Variants of a minibinder against an AP2 domain protein from Enterobacterales

A leucine in a helix near the N-terminus, with an aspartate and an arginine close by, marks the binding site on the target, an AP2 domain protein from Enterobacterales. The binder is a 73-residue minibinder. All structures and effects on binding described here are computed rather than measured, and rest on a prediction model's assessment of the interface.

Target sequence: MKELDTLVVRALFNYDPDTGVLTNRVTRGNSKTAEKGGISTNRVVGGYKIVKIFGITHMEHTVCYVHHHGALPDGFIDHINRDRGDNRIANLRVVNRRQNNINTRIRSDNASGFKGVSFHKKSGKWMSYVSVNNKRHHLGYFDTPEQAHDARQRFISGDADFEYYS

Starting design: PSVIELVEKSSPKIAKLILDYYIKKGTTSKAELRKAFEIYIDKVFEEASKEGGKPVTLSEMFKILFYFLRKLQ

The two are predicted to dock like this:
Amino acid sequence: MKELDTLVVRALFNYDPDTGVLTNRVTRGNSKTAEKGGISTNRVVGGYKIVKIFGITHMEHTVCYVHHHGALPDGFIDHINRDRGDNRIANLRVVNRRQNNINTRIRSDNASGFKGVSFHKKSGKWMSYVSVNNKRHHLGYFDTPEQAHDARQRFISGDADFEYYS
Amino acid sequence: PSVIELVEKSSPKIAKLILDYYIKKGTTSKAELRKAFEIYIDKVFEEASKEGGKPVTLSEMFKILFYFLRKLQ
């Protein structure tokens, strides 16, 4: 499942908006983080909580947002107190695409400060890629340049699961 | 009475029949059907949590989700 659907999110997870904790309603796989009743966070990358859904990597804050509001955010999710692991609903705000597009006009791939991260105008998202042995590996599209960077650093570490290709 | 009210008042088995009927009839909005389906899923989990109930497996949840999501396209 590449795109989050409210019905799927609400069927698979419980979310406590006051604590920011996401837990599993069903066992979704063999790992401890996929076990019914357990905390759903698969790993933490750059302070961001990550959840895997059927082998596909998602930002946990987006899953939390969709669970609570019943819709995809119209823009990017930001943490108000700058604690990237704090997914309480009151700490999540949406920065709309119009504001992000204005900021992107000032910034290019190199101006983002993140190697291998560039804005993809057609999708309105940040593209992440890496070059290994003269081959370019597309790592996916992300809502923010920081998210795209974090995915790239996971791949470079050499232990990353390749499930996050879009 | 709305499909949401009918599903909410019904057992999981009856709620499924109600959803199947209104999907086939085609007169109910997709948004209303999706909300009724959310309630149906909660009823499935509630029934599974009762004494003597069986846990909902991933395979069962997948069958439920994809059956209705395909029908609601």

That leucine is target L7. Binder helix 3 meets it with R34, F37 and E38, and forms salt bridges from R34, E38 and D42 to target D5, R10 and R25, respectively. Binder helix 4 lies against target V8, A11, R28 and F54, while the connecting loop reaches target V26. Each round mutates the working design, the best binder so far, and is compared with it.

Round 1 combines R34→F and L58→G, and predicted affinity decreases sharply. Binder R34 had paired with target D5 and L58 had leaned on target R28, but the variant cannot be placed reliably. The lost charge, the flexible glycine in helix 4, or both may be responsible.

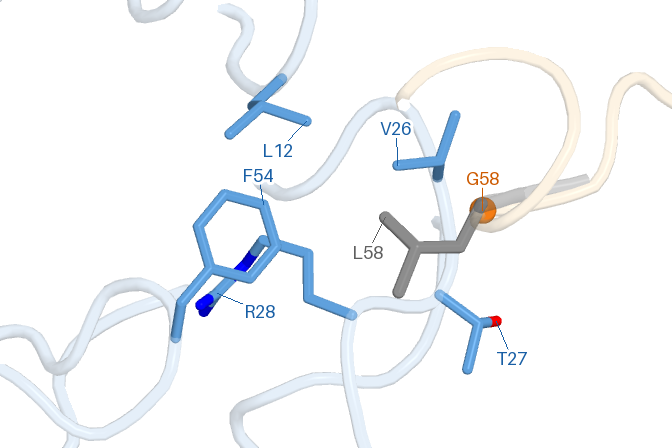
L58→G, overlaid on the earlier pose, with the old side chain in gray, the new residue in orange and target residues including V26 and R28 in blue. Here and below, any dashes link polar atoms that lie close in one sampled model; a bond that most other predictions lack is treated as absent in the text.

Round 2 pairs L58→G with L65→F, giving a much poorer predicted binder. Binder L65 had rested on target V8 and A11, where a ring may be too bulky, although the new arrangement is uncertain. Glycine 58 is shared with round 1 but is never tested alone.

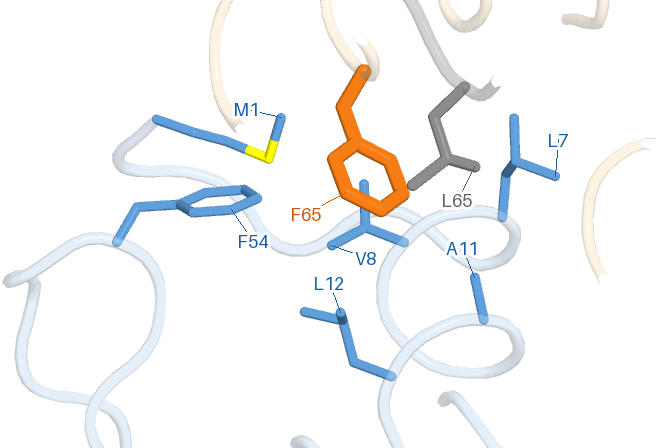
L65→F beside target L7, V8, A11 and L12.

In round 3, E38→A greatly decreases predicted affinity. The glutamate had lain against target L7 and formed a salt bridge with target R10. Alanine has neither its reach nor its charge, which probably explains why no well-defined complex emerges.

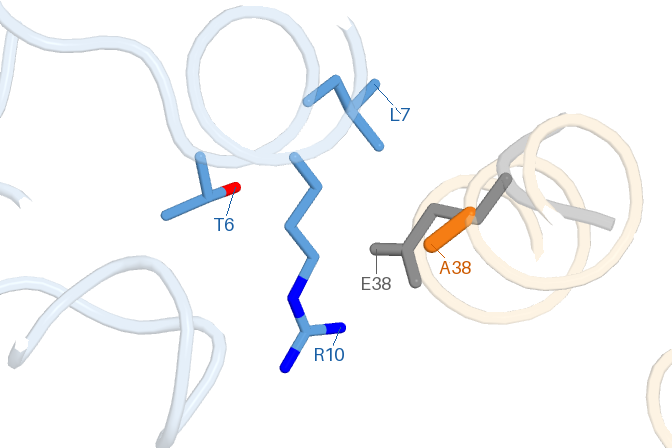
E38→A with target T6, L7 and R10.

With R34→M and I41→V, the round 4 variant is a far poorer predicted binder. Methionine cannot keep the salt bridge to target D5, and valine may fall short of target A11, which the isoleucine had touched. The modelled placement is unreliable, and the two effects cannot be separated.

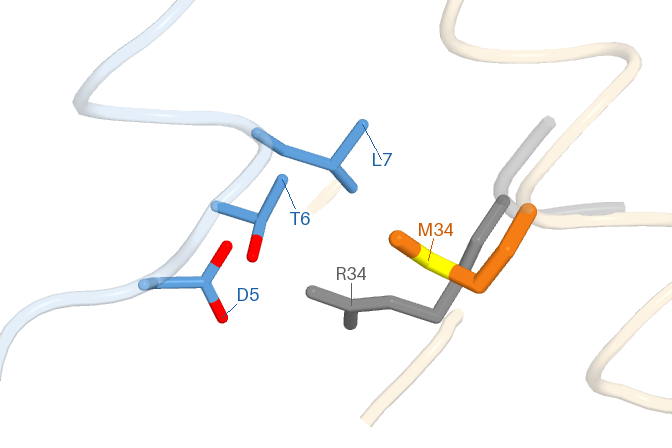
R34→M, overlaid on the earlier pose, with target D5, T6 and L7.

Round 5 introduces P55→K, and predicted affinity increases greatly. The proline, in the binder's connecting loop, had only grazed target K36, whereas the lysine lies along target T27. Binder V56 gains a backbone-to-backbone hydrogen bond with T27, binder T57 also meets that threonine, and binder L58 moves from target R28 to V26. Replacing the rigid proline plausibly lets the two loops align, and no salt bridge points to a role for the new charge. This variant becomes the working design.

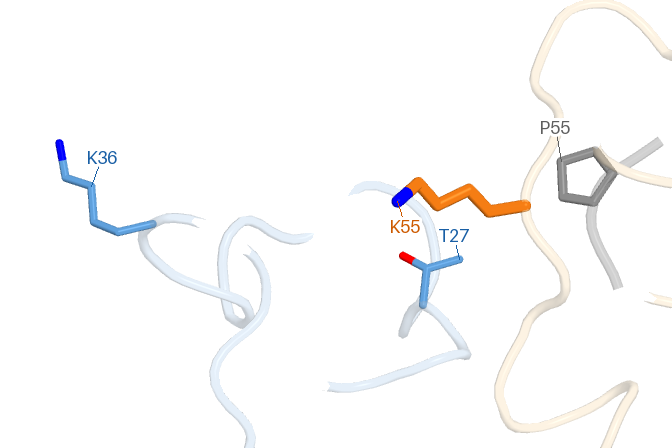
P55→K with target T27 and K36.

Round 6 tries R34→F with L69→M and yields a much poorer predicted binder. Both original residues had touched target L7, with L69 reaching it from helix 4. The new contacts are unresolved, but as in rounds 1 and 4, the charge facing target D5 is gone.

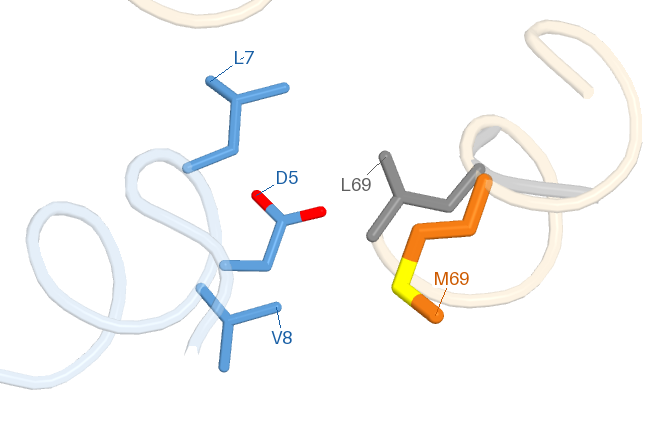
L69→M, overlaid on the earlier pose, near target D5, L7 and V8.

After I41→W in round 7, predicted affinity decreases steeply. The isoleucine had sat against target A11, whose small side chain lets helices approach closely. An indole probably does not fit there, consistent with the lack of a convincing docked structure.

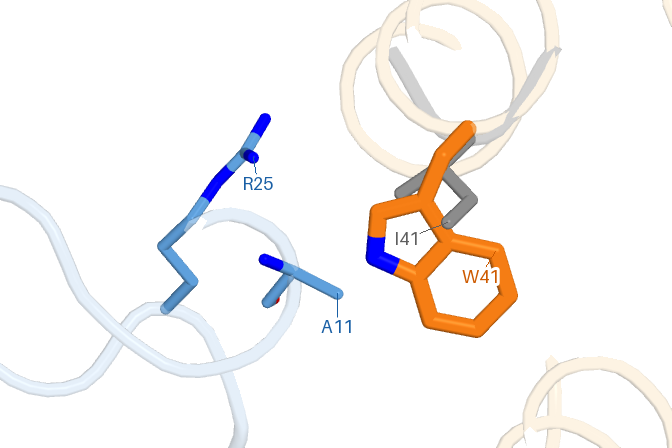
I41→W, superposed on the earlier pose, with target A11 and R25.

Round 8, T57→Y, produces a far poorer predicted binder. The loop threonine had contacted target T27, and with tyrosine the binder's position becomes uncertain. The substitution may disturb the loop conformation that supports the neighbouring backbone hydrogen bond.

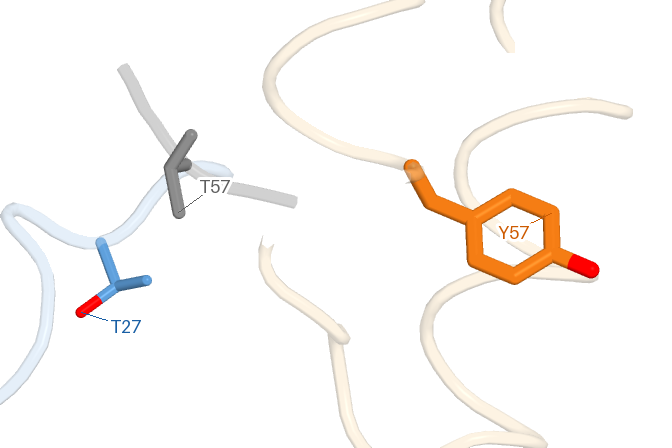
T57→Y, overlaid on the earlier pose, beside target T27.

In round 9, V56→Q and T57→F together greatly decrease predicted affinity. Both positions had engaged target T27, and no trustworthy arrangement replaces those contacts. Glutamine could in principle keep valine's backbone hydrogen bond, so the cause may be the loss of β-branched residues, which favor an extended backbone.

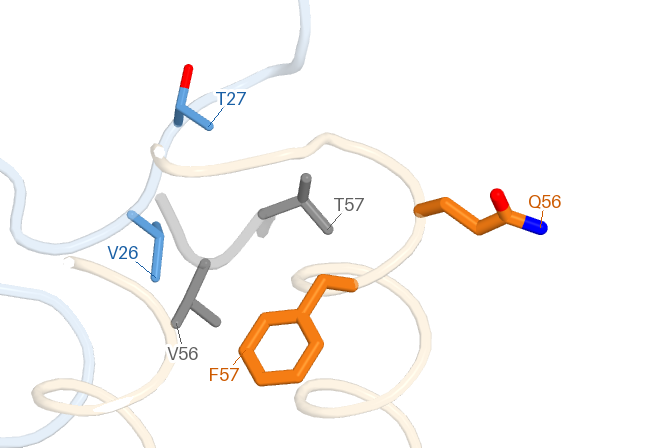
V56→Q and T57→F, overlaid on the earlier pose, with target V26 and T27.

The round 10 mutation, F45→G, makes a much poorer predicted binder. The ring had covered target R25 and V26 from helix 3. Glycine removes that surface and may loosen the helix, either of which could account for the ill-defined complex.

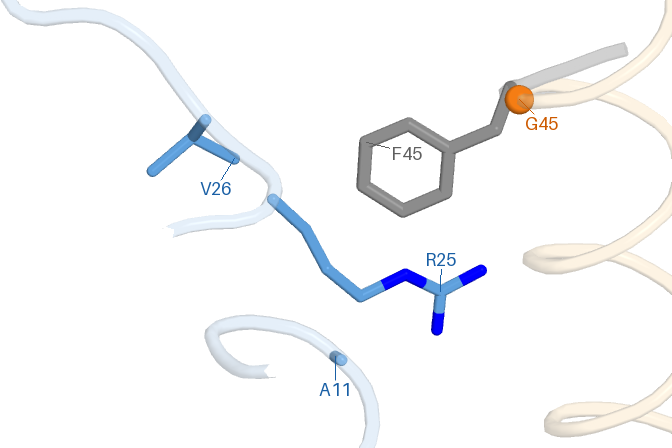
F45→G, superposed on the earlier pose, near target A11, R25 and V26.

Round 11 joins T57→F to F62→I, and predicted affinity decreases sharply. Binder T57 had touched target T27, and binder F62 had met the ring of target F54. The variant's contacts cannot be read reliably, though round 8 suggests that an aromatic residue at 57 could be enough to cause the decline.

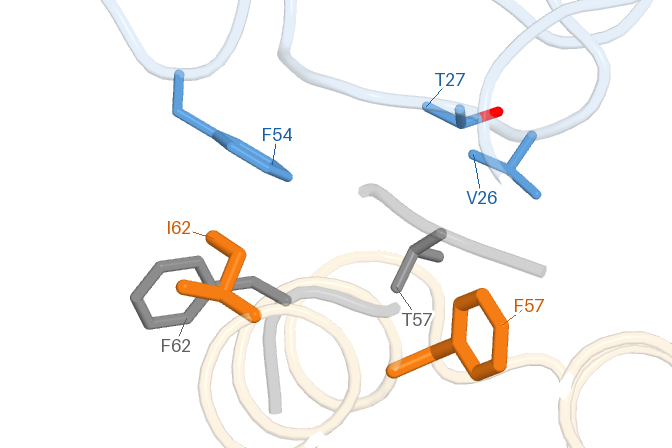
T57→F and F62→I with target V26, T27 and F54.

E38→W and D42→W, in round 12, give a far poorer predicted binder. The two acids had paired with target R10 and R25. Bulky, neutral tryptophans cannot form those salt bridges, a likely reason that the binder finds no settled position.

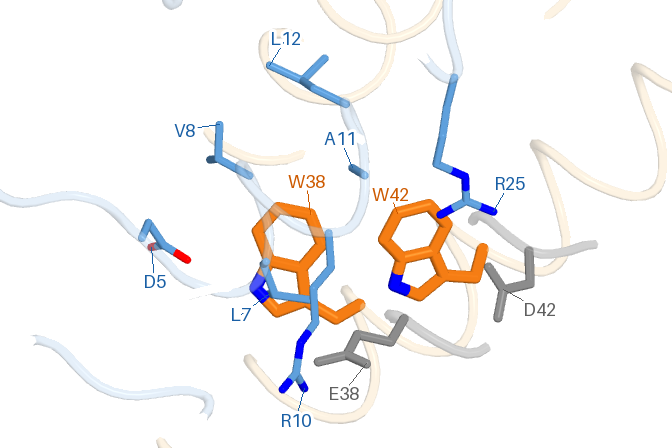
E38→W and D42→W, overlaid on the earlier pose, with target residues including L7, R10 and R25.

Round 13 makes the mutation T57→S, and predicted affinity decreases greatly. Serine keeps the hydroxyl of the threonine that touched target T27 and lacks only its methyl group, yet the docking becomes uncertain. Since both smaller and larger replacements fare badly, crowding alone is an inadequate explanation. A role for β-branching in shaping the loop would fit serine, tyrosine and phenylalanine alike.

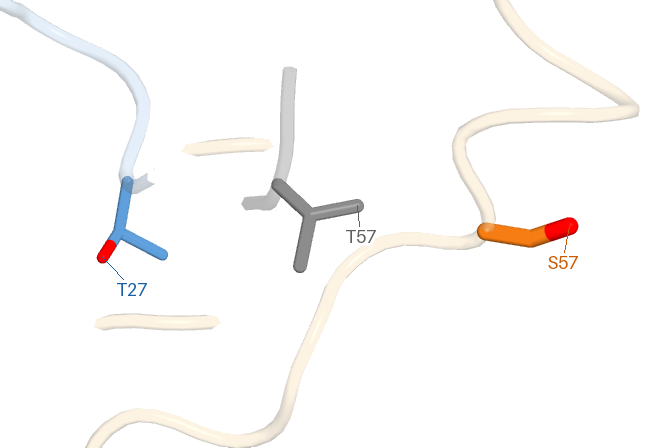
T57→S, superposed on the earlier pose, beside target T27.

Carrying R34→V and L69→V, the round 14 variant is a much poorer predicted binder. Binder V34 still touches target L7 but has no salt bridge to D5, and binder V69 only skims target D5, L7 and V8. The binder shifts: its F37 moves from target L7 to A11, and its E38 leaves target L7 and R10 for R25, where it makes a hydrogen bond involving the backbone. The shorter side chains appear unable to hold the original register around L7.

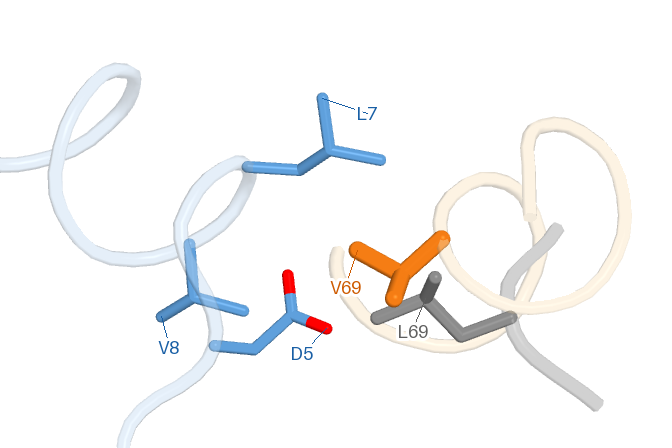
L69→V with target D5, L7 and V8.

In round 15, K55→T accompanies L69→Y, and predicted affinity decreases steeply. Binder K55 had lain along target T27 and binder L69 against target L7. With no dependable structure for the variant, the contacts do not show which mutation matters.

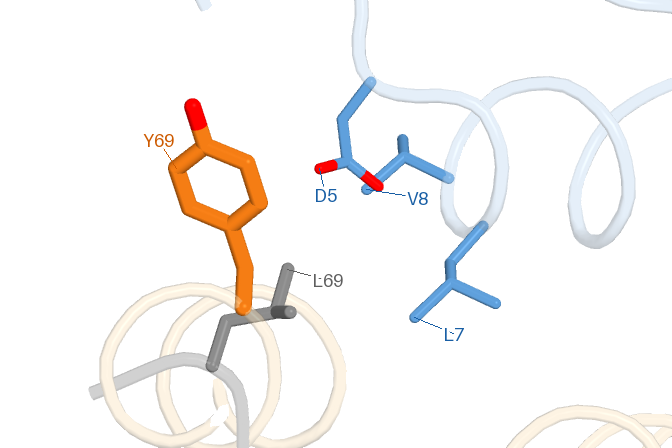
L69→Y near target D5, L7 and V8.

Round 16 combines F37→I and F62→A, giving a better predicted binder. Binder I37 keeps the contact with target L7, and binder A62 still reaches target F54. Binder L58 gains target L12 and binder L65 gains target L7, while binder R34 no longer rests on L7, nor binder T57 on target T27. Smaller side chains may let helix 4 settle closer, although neither mutation can be credited separately. Both are carried forward.

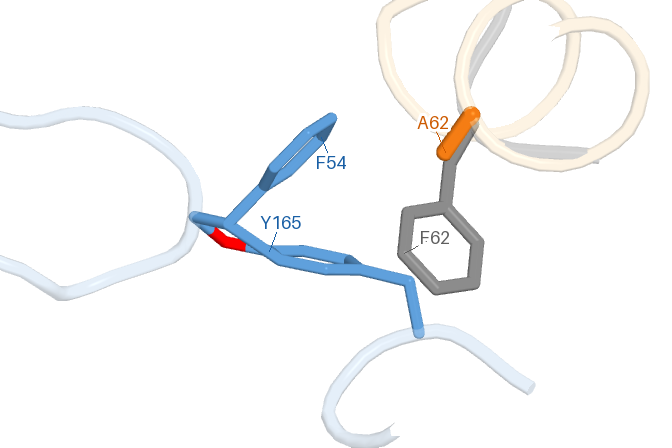
F62→A, with the old binder overlaid on the new pose, beside target F54 and Y165.

The best design overall carries F37→I, P55→K and F62→A, and is a far better predicted binder than the start, with a confidently modelled interface.

Final design: PSVIELVEKSSPKIAKLILDYYIKKGTTSKAELRKAIEIYIDKVFEEASKEGGKKVTLSEMAKILFYFLRKLQ

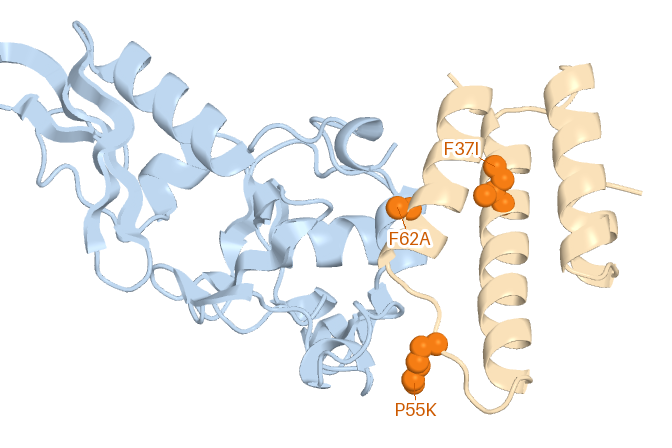
The whole final complex, with the target in pale blue, the binder in pale orange and the side chains that differ from the start as orange spheres.

The predictions favor a binder that covers the target's L7, V8, A11 and L12 with medium-sized, nonaromatic hydrophobic side chains, here I37, I41, L58, M61 and L65. Around this patch they favor complementary charges: arginine at binder position 34 for target D5, glutamate at 38 for target R10 and aspartate at 42 for target R25. Of these, only position 38 is tested by itself.

Along the target loop, the predictions favor phenylalanine at binder position 45 over target R25 and V26, and backbone hydrogen bonds from binder V56 and L58 to target T27. Lysine is preferred to proline at binder position 55. Threonine is preferred at 57, perhaps for loop shape, since its direct contact is absent from the final design. Opposite target F54, alanine suffices at binder position 62, at least alongside I37.

The clearest things to avoid in the binder are alanine at 38, tryptophan at 41, glycine at 45, and serine or tyrosine at 57. Replacing binder R34, D42, V56, L58 or L69 also accompanies large decreases in predicted affinity, although that evidence comes only from paired mutations.